# An antibody Fv against a Micromonospora GntR-family regulator

The target is a GntR-family regulatory protein from Micromonospora, possibly a single domain of it: MPIPPTMAELVDDHIRRIEEGEWSPGTQLPAAHVMADEYNVSLSTINRAWATLRKRGVLVGRPGRGVFVAER

The starting Fv: VH: QVQLLQSGAELVRPGSSVKISCKASGYNFIFRRMHWVKQRPGQGLEWIGQIKNRNGETHYNGNFRDKATLTADKSSSTAYMHLSSLTSEDSAVYFCARARVDSGALYYWGQGTLVTVSA VL: DIQMTQSPASLSVSVGETVTITCRASENIGNLLIWYQQKQGKSPQLLVYAASNLKDGVPSRFSGSGSGTQYSLKINSLQSEDFGSYYCQHSYNKPSTFGAGTKLEIK

Backbone model:
């Protein structure tokens, strides 16, 4: 079993994907369950990482639409 | 900056095998998958398979199931593809590439490794 | 496996013209259609993902469209740096497959 990533590692990796252009400003992220599978972590762990990223202004929630990369 | 650096060209005999490396830098290798693509001259592109670097989980194109074996070495941030029982049909350029999670789009590519199978 | 039928196989055009390249999938691929540009001797480069999203840095003269089984890449006001080969790919299921390619030559 791989060692679980820390919350800091998950947050940093999301920011890195945005910097690399995997997700452009204003675009929607994959569903939380897809990212949970990608990182081999629980859905709740992804939701906590995304909450941290929203608090930092990196992501924004759109009710009924999903989670998006913040505009520049 | 993201870089995928592949091993050099190979000239090999039929029936032998070859192992191609793809060293990743500029990102956290274990949080990504690595894809492999074949390009024969005049034949276009063919998806070989993928590996999830974190746990070694693989999926192969059925055409390559008995031809290619994908592995990843987390300590060196290097993905490998082993090609066995080589024939002239295996002469091609082979690319490693990194995909977007949701769309599967291959947006970082290695420089390619030419494999020539010659009698 | 899903087959991707790409057309035309080749095209010779002048700078400033508008070009459309098409891909037809043998079954619905849910807009998981990707376009690449490949210059001779180089690795493919991503242009469009999810049918219509331009990768950051791709000039706005490129656009992708389509749904279901029919998809297109359009290049408005062609520039000399746009010559090369173009490939479509689906990522709807495994195996992912590519179109046969379109070689775009500048007159």
């Amino acid at each position: 079993m791989p060692i679980p990533p820390t919350m800091a590692e998950l947050v940093d990796d999301h920011i890195r994907r945005i910097e690399e252009g995997e997700w452009s400003p204003g675009t929607q992220l994959p569903a939380a369950h897809v990212m949970a599978d990608e990182y081999n972590v629980s859905l709740s762990t992804i939701n906590r990482a995304w909450a941290t990223l929203r608090k930092r202004g990196v992501l924004v929630g759109r009710p009924g639409r999903g989670v998006f990369v913040a505009e520049r | 900056q993201v870089q995928l650096l592949q091993s050099g060209a190979e000239l090999v005999r039929p029936g032998s095998s070859v192992k191609i490396s793809c060293k990743a830098s500029g990102y956290n290798f274990i949080f990504r998958r690595m894809h492999w693509v074949k390009q024969r001259p005049g034949q276009g592109l063919e998806w070989i398979g993928q590996i999830k670097n974190r746990n070694g989980e693989t999926h192969y194109n059925g055409n390559f199931r008995d031809k290619a074996t994908l592995t990843a070495d987390k300590s060196s941030s290097t993905a490998y593809m082993h090609l066995s029982s080589l024939t002239s049909e295996d002469s091609a350029v082979y690319f490693c590439a990194r995909a977007r999670v949701d769309s599967g789009a291959l947006y970082y590519w290695g420089q390619g490794t030419l494999v020539t199978v010659s009698a | 496996d899903i087959q991707m039928t790409q057309s035309p196989a080749s095209l010779s055009v002048s700078v400033g013209e508008t070009v459309t390249i098409t891909c037809r999938a043998s079954e619905n691929i849910g807009n998981l259609l990707i376009w690449y540009q490949q210059k001779q001797g180089k690795s493919p480069q991503l242009l469009v993902y999810a049918a219509s999203n331009l990768k950051d840095g791709v000039p706005s003269r490129f656009s992708g469209s389509g749904s279901g089984t029919q998809y297109s890449l359009k290049i408005n006001s062609l520039q000399s740096e746009d010559f090369g080969s173009y490939y479509c790919q689906h990522s709807y299921n495994k195996p992912s497959t590519f179109g046969a390619g379109t070689k775009l030559e500048i007159k």

The site is largely helical and acidic, with Glu9, Asp13, Glu20, Asp37 and Glu38 alongside Arg16, Arg17 and Tyr39. Loops contribute Pro2, Pro5, Glu22, Pro30 and Asn40.

Every structure and binding effect here is computed, not measured. Binder residues are labelled VH or VL and numbered sequentially along each chain; unlabelled residues are the target's. Each round mutates the template, the best design so far.

## CDR-H2 and neighbouring loops

In round 1, VH lysine 52 to tyrosine with VH aspartate 102 to isoleucine is likely a major setback. In the template, VH Lys52 (CDR-H2) forms a salt bridge and backbone hydrogen bond with Asp37, while VH Asp102 (CDR-H3) rests against Pro30. The variant has no reliable pose. Losing the charge pair is a plausible cause, though neither mutation is tested alone.

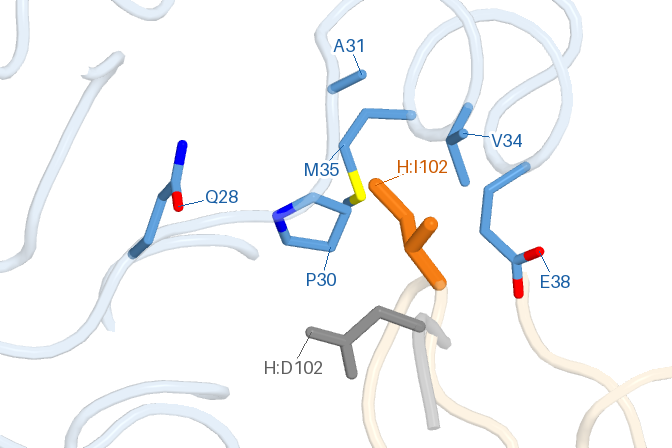
VH aspartate 102 to isoleucine, overlaid on the earlier pose near Pro30 and Val34, with the old side chain gray, the new orange and target residues blue. Only one of the repeated predictions is pictured each time, with dashes for its possible hydrogen bonds; the text counts only contacts that most of the models share.

Round 2 puts VH glycine 26 to isoleucine and VH phenylalanine 31 to alanine into CDR-H1: predicted binding falls sharply against the template. The VH Gly26 backbone hydrogen-bonds to Arg16, and VH Phe31 lies against Pro5, Glu9, Asp13 and Tyr39. Alanine cannot cover that surface, and isoleucine may strain the loop. No convincing complex emerges.

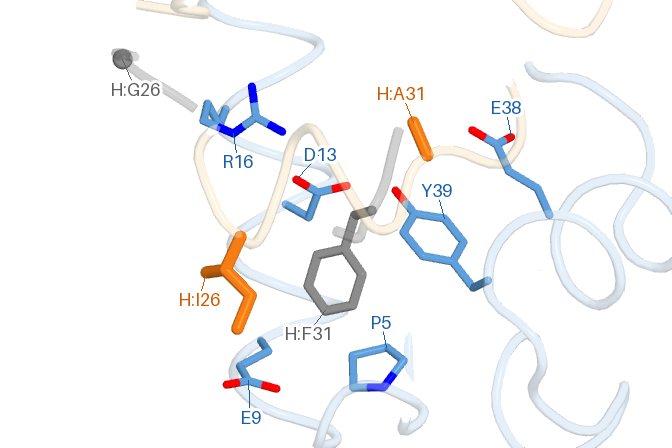
VH phenylalanine 31 to alanine and glycine 26 to isoleucine, with Pro5, Asp13, Arg16 and Tyr39.

Round 3 combines VH arginine 54 to leucine with VL glycine 30 to asparagine, and engagement with the target likely intensifies. The arginine reached Pro2, Pro5, Asn40 and the backbones of Ile3 and Tyr39. Leucine settles against Tyr39 and Asn40, and VH Lys52 gains a hydrogen bond to Asn40. A compact nonpolar group may suit this edge, although VL position 30, without steady contact before or after, could contribute indirectly. This becomes the template.

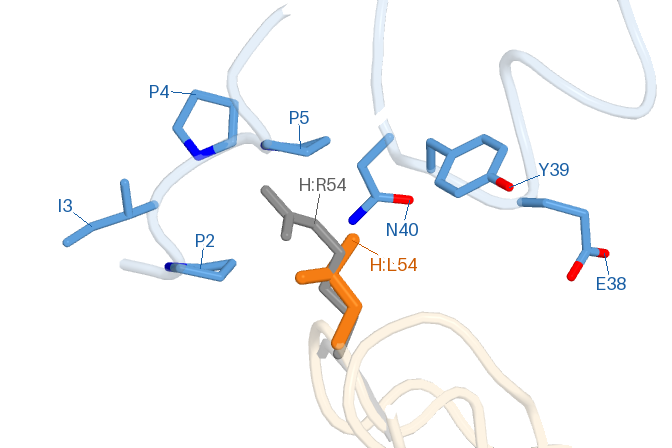
VH arginine 54 to leucine, with Pro2, Pro5, Tyr39 and Asn40.

## The charged contacts of CDR-H1 and CDR-H3

For round 4's variant, VH arginine 33 to serine plus VH arginine 100 to leucine, binding probably deteriorates severely. VH Arg33 pairs with Asp37 and Glu38, and VH Arg100 hydrogen-bonds to the Gly21 and Glu22 backbones. Removing two positive charges from an acidic face may explain why the variant cannot be placed with confidence.

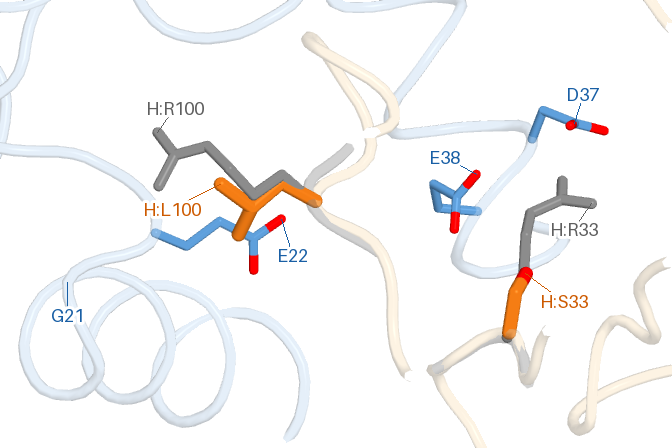
VH arginine 100 to leucine and arginine 33 to serine, overlaid on the earlier pose by Gly21, Glu22, Asp37 and Glu38.

Round 5 changes VH glycine 26 to glutamine, arginine 32 to tryptophan, tyrosine 107 to lysine and tyrosine 108 to asparagine. Relative to the template, these are predicted to weaken the association greatly. VH Arg32 bridges Asp13 and Glu20, which neutral tryptophan cannot do. VH Tyr107 also hydrogen-bonds to Glu22, while VH Tyr108 only grazes Glu20. With no trustworthy pose, the blame cannot be divided.

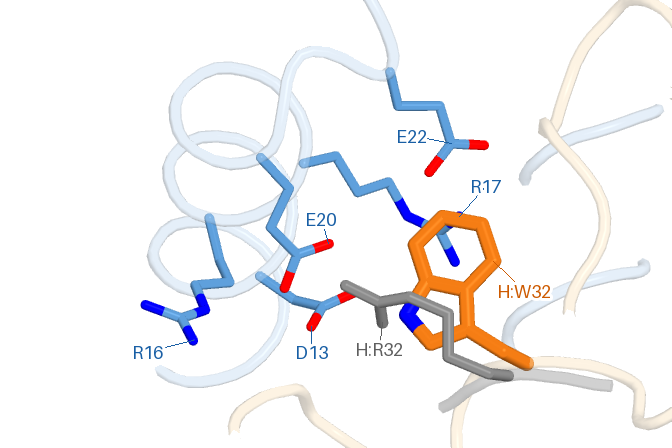
VH arginine 32 to tryptophan, overlaid on the earlier pose near Asp13, Arg17 and Glu20.

In round 6, the set of VH tyrosine 27 to aspartate, phenylalanine 31 to tyrosine, arginine 33 to phenylalanine and valine 101 to serine is likely a large step back. VH Tyr31 keeps only Pro5 and Tyr39, VH Phe33 touches Glu38 without the former salt bridges, and VH Asp27 skims Arg16. The pose shifts, and VH Arg32 and VH Arg98 both lose Glu20. New hydrogen bonds from VH Ser101 to Arg17 and Glu38 apparently cannot compensate.

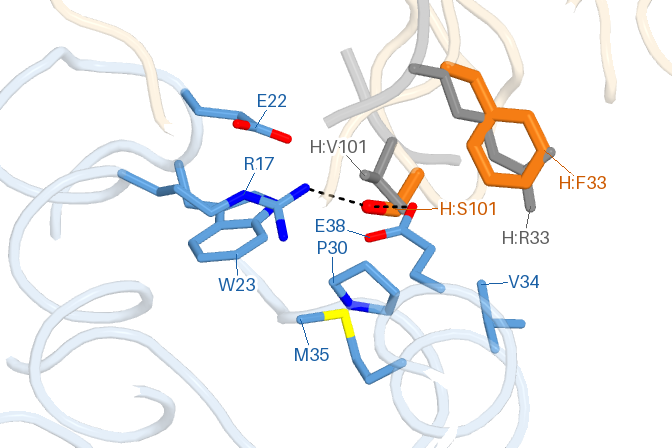
VH valine 101 to serine and arginine 33 to phenylalanine, with Arg17, Glu22, Pro30 and Glu38.

## CDR-H1 along Asp13 and Arg16

Round 7 tries VH tyrosine 27 to aspartate alone: predicted binding rises over the template. Tyrosine only brushed Arg16 and Glu20, whereas aspartate hydrogen-bonds to Arg16 through its backbone and contacts Glu20. Neighbouring VH Asn28 now meets Arg16 and hydrogen-bonds to Asp13, suggesting that the smaller residue lets the loop sit closer. The mutation is kept; round 6 evidently masked its benefit.

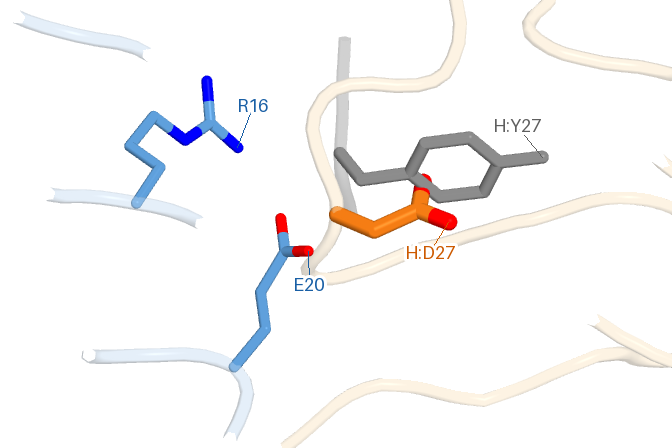
VH tyrosine 27 to aspartate, with Arg16 and Glu20.

With round 8's VH phenylalanine 31 to methionine, arginine 33 to asparagine, arginine 98 to tyrosine and tyrosine 108 to glutamine, engagement likely fades drastically. The variant has no dependable pose. It gives up an aromatic ring, the arginines that pair with Asp37, Glu38, Glu20 and Glu22, and the tyrosine that now hydrogen-bonds to the Glu20 backbone. Any of these losses could matter.

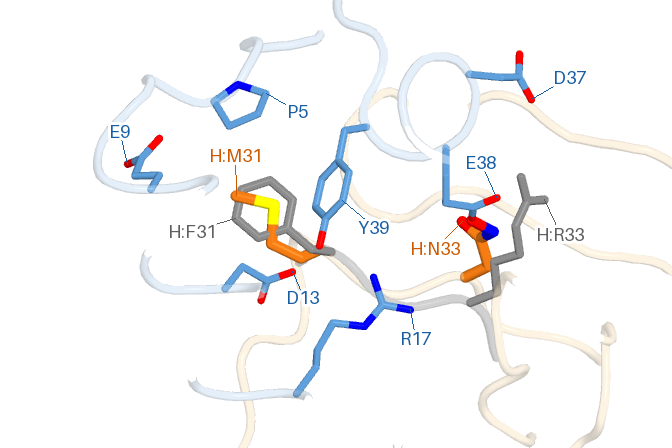
VH phenylalanine 31 to methionine and arginine 33 to asparagine, with Pro5, Asp37, Glu38 and Tyr39.

For round 9's variant, VH aspartate 27 to tyrosine, leucine 54 to isoleucine, glycine 104 to arginine and tyrosine 107 to phenylalanine, binding probably deteriorates. Restoring VH Tyr27 coincides with losing the VH Asn28 contacts, mirroring round 7. VH Phe107 lacks the hydroxyl to bond with Glu22, VH Ile54 keeps Asn40 but not Tyr39, and VH Arg104 finds no steady partner.

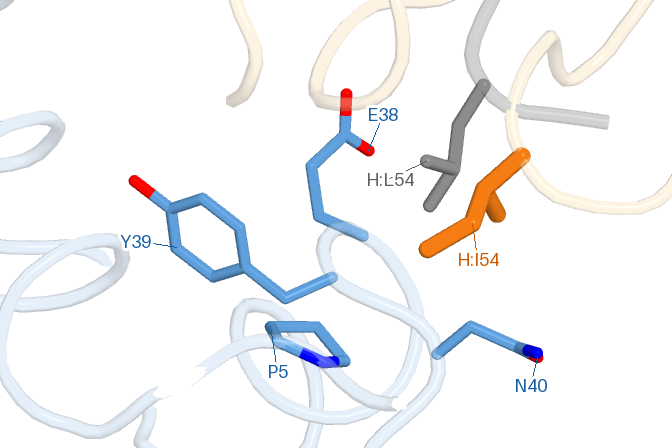
VH leucine 54 to isoleucine, with Pro5, Tyr39 and Asn40.

In round 10, VH phenylalanine 31 to histidine is predicted to weaken the association greatly relative to the template. This single mutation leaves no credible pose. Histidine is smaller and more polar, so the patch around Pro5 and Tyr39 seems to need phenylalanine's broad hydrophobic face. Alanine, tyrosine and methionine also fare badly here, though only alongside other mutations.

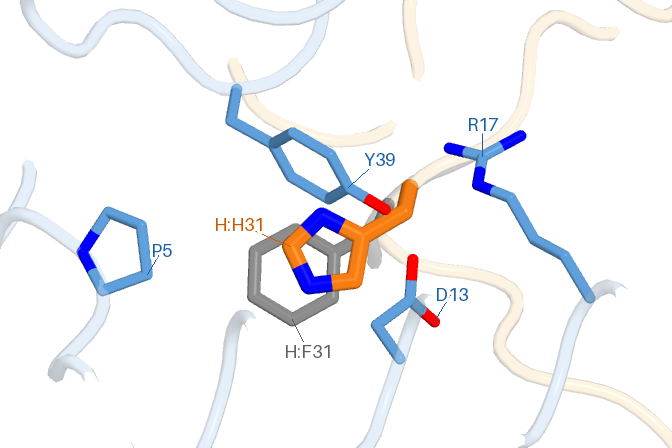
VH phenylalanine 31 to histidine, overlaid on the earlier pose among Pro5, Asp13, Arg17 and Tyr39.

## The edges at Pro30 and Asn40

In round 11, the combination of VH leucine 54 to isoleucine, VH aspartate 102 to serine, VH tyrosine 108 to arginine and VL proline 95 to valine is likely an improvement. VH Ile54 trades Tyr39 for Pro5, VH Asn55 meets Asn40, and VL Lys94 gains a salt bridge to Asp37, while VH Lys52 loses Asn40 and VH Arg98 loses Glu20. VH Ser102 scarcely reaches Pro30, and neither VH Arg108 nor VL Val95 makes steady contact. A more positive net charge or a repositioned CDR-L3 may help, but no mutation is isolated. All four enter the template.

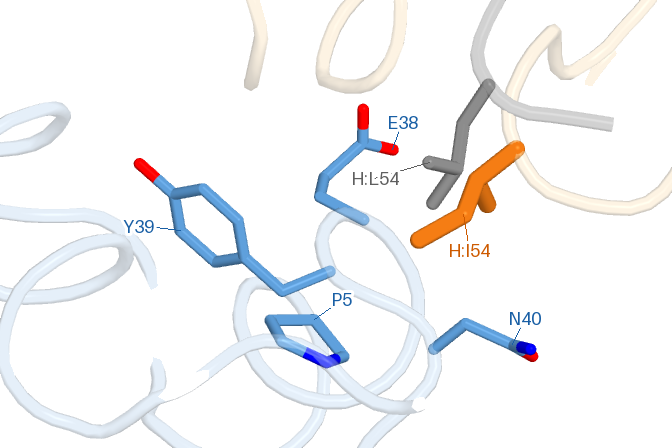
VH leucine 54 to isoleucine, near Pro5, Glu38, Tyr39 and Asn40.

Round 12 tests VH serine 102 to threonine: predicted binding is flat against the template. Both residues just graze Pro30, so the extra methyl appears to add little. Serine stays.

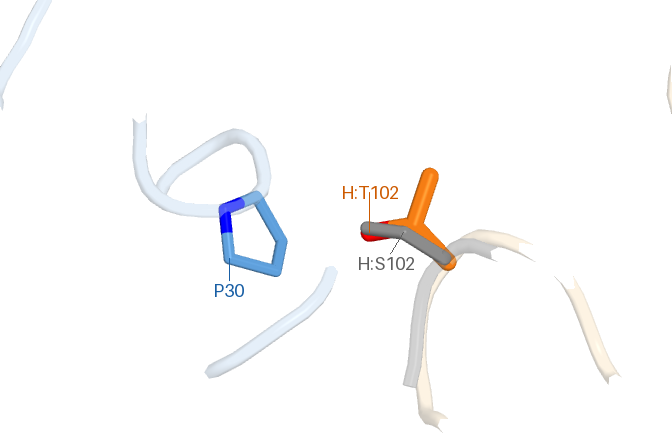
VH serine 102 to threonine, beside Pro30.

With round 13's VH aspartate 27 to tyrosine, arginine 33 to lysine, isoleucine 54 to phenylalanine and valine 101 to glycine, engagement likely fades steeply. No pose is reliable. Lysine keeps the charge but may not span Asp37 and Glu38, and glycine removes the side chain that lies against Pro30 and Glu38. The bulkier rings could also interfere, although VH Asp27 makes only slight contact in this template.

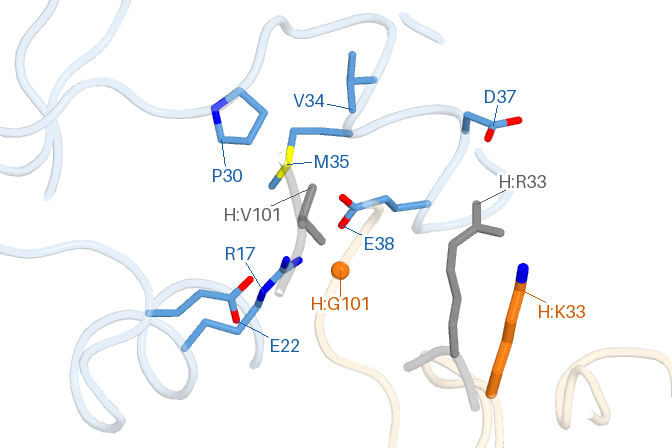
VH valine 101 to glycine and arginine 33 to lysine, with Glu22, Pro30, Asp37 and Glu38.

For round 14's variant, VH glutamate 57 to tyrosine plus VH arginine 100 to lysine, binding probably declines. Tyrosine removes a like charge near Asp37 but makes no steady contact. Lysine exchanges the Glu22 salt bridge for a hydrogen bond to that residue's backbone. VH Ile54 also loses Pro5 and VH Asn55 loses Asn40, and gains elsewhere, including VH Val101 against Met35, seem insufficient.

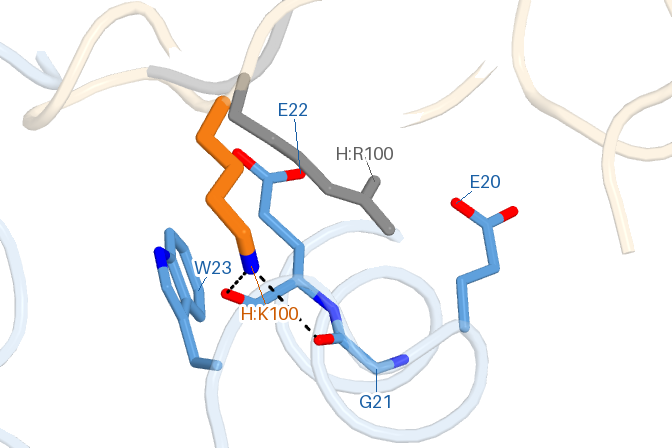
VH arginine 100 to lysine, with Glu20, Gly21 and Glu22.

In round 15, VH asparagine 55 to alanine is predicted to leave the association about unchanged relative to the template. The hydrogen bond to Asn40 disappears, as does VH Asn28's contact with Arg16. That bond may be worth little because water can replace it. The template stands.

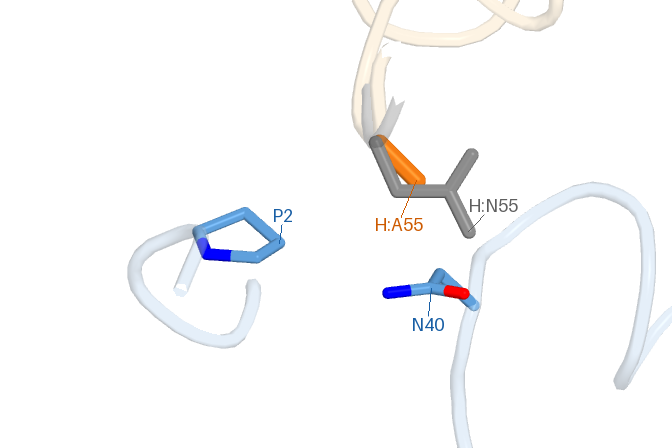
VH asparagine 55 to alanine, with Pro2 and Asn40.

## The whole interface

The best design comes from round 11, with a confidently modelled interface and predicted binding far above the start. It carries VH Asp27, Ile54, Ser102 and Arg108, plus VL Asn30 and Val95.

Its sequence: VH: QVQLLQSGAELVRPGSSVKISCKASGDNFIFRRMHWVKQRPGQGLEWIGQIKNINGETHYNGNFRDKATLTADKSSSTAYMHLSSLTSEDSAVYFCARARVSSGALYRWGQGTLVTVSA VL: DIQMTQSPASLSVSVGETVTITCRASENINNLLIWYQQKQGKSPQLLVYAASNLKDGVPSRFSGSGSGTQYSLKINSLQSEDFGSYYCQHSYNKVSTFGAGTKLEIK

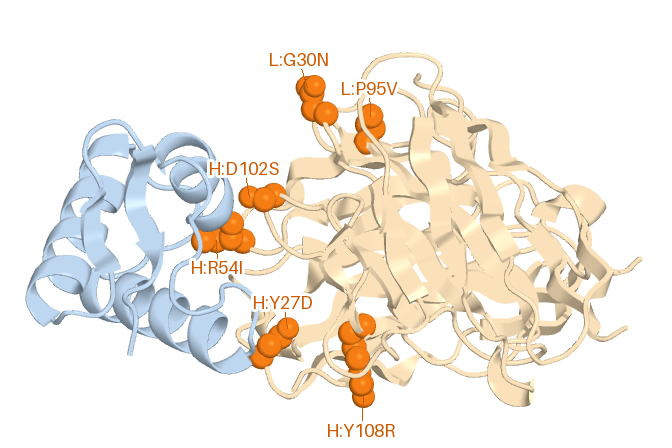
The final complex, target pale blue and binder pale orange, with side chains that differ from the start as orange spheres.

## What this target wants

The predictions favor a hydrophobic anchor among positive charges. VH Phe31, against Pro5 and Tyr39, is the best-supported requirement. Around it, VH Arg32 pairs with Asp13 and Glu20, VH Arg33 with Asp37 and Glu38, VH Lys52 and VL Lys94 with Asp37, and VH Arg100 with Glu22. Evidence for these charges comes only from contacts and combined mutations.

At the edges, the models prefer aspartate over tyrosine at VH 27 and are consistent with a branched aliphatic residue at VH 54 and valine at VH 101. VH 55 tolerates alanine, and VH 102 accepts serine or threonine.

The predictions argue against replacing VH Phe31, enlarging VH Gly26, or neutralizing VH Arg32, Arg33, Lys52 or Arg100. Even lysine at VH 33 or 100 appears only in variants expected to bind more weakly.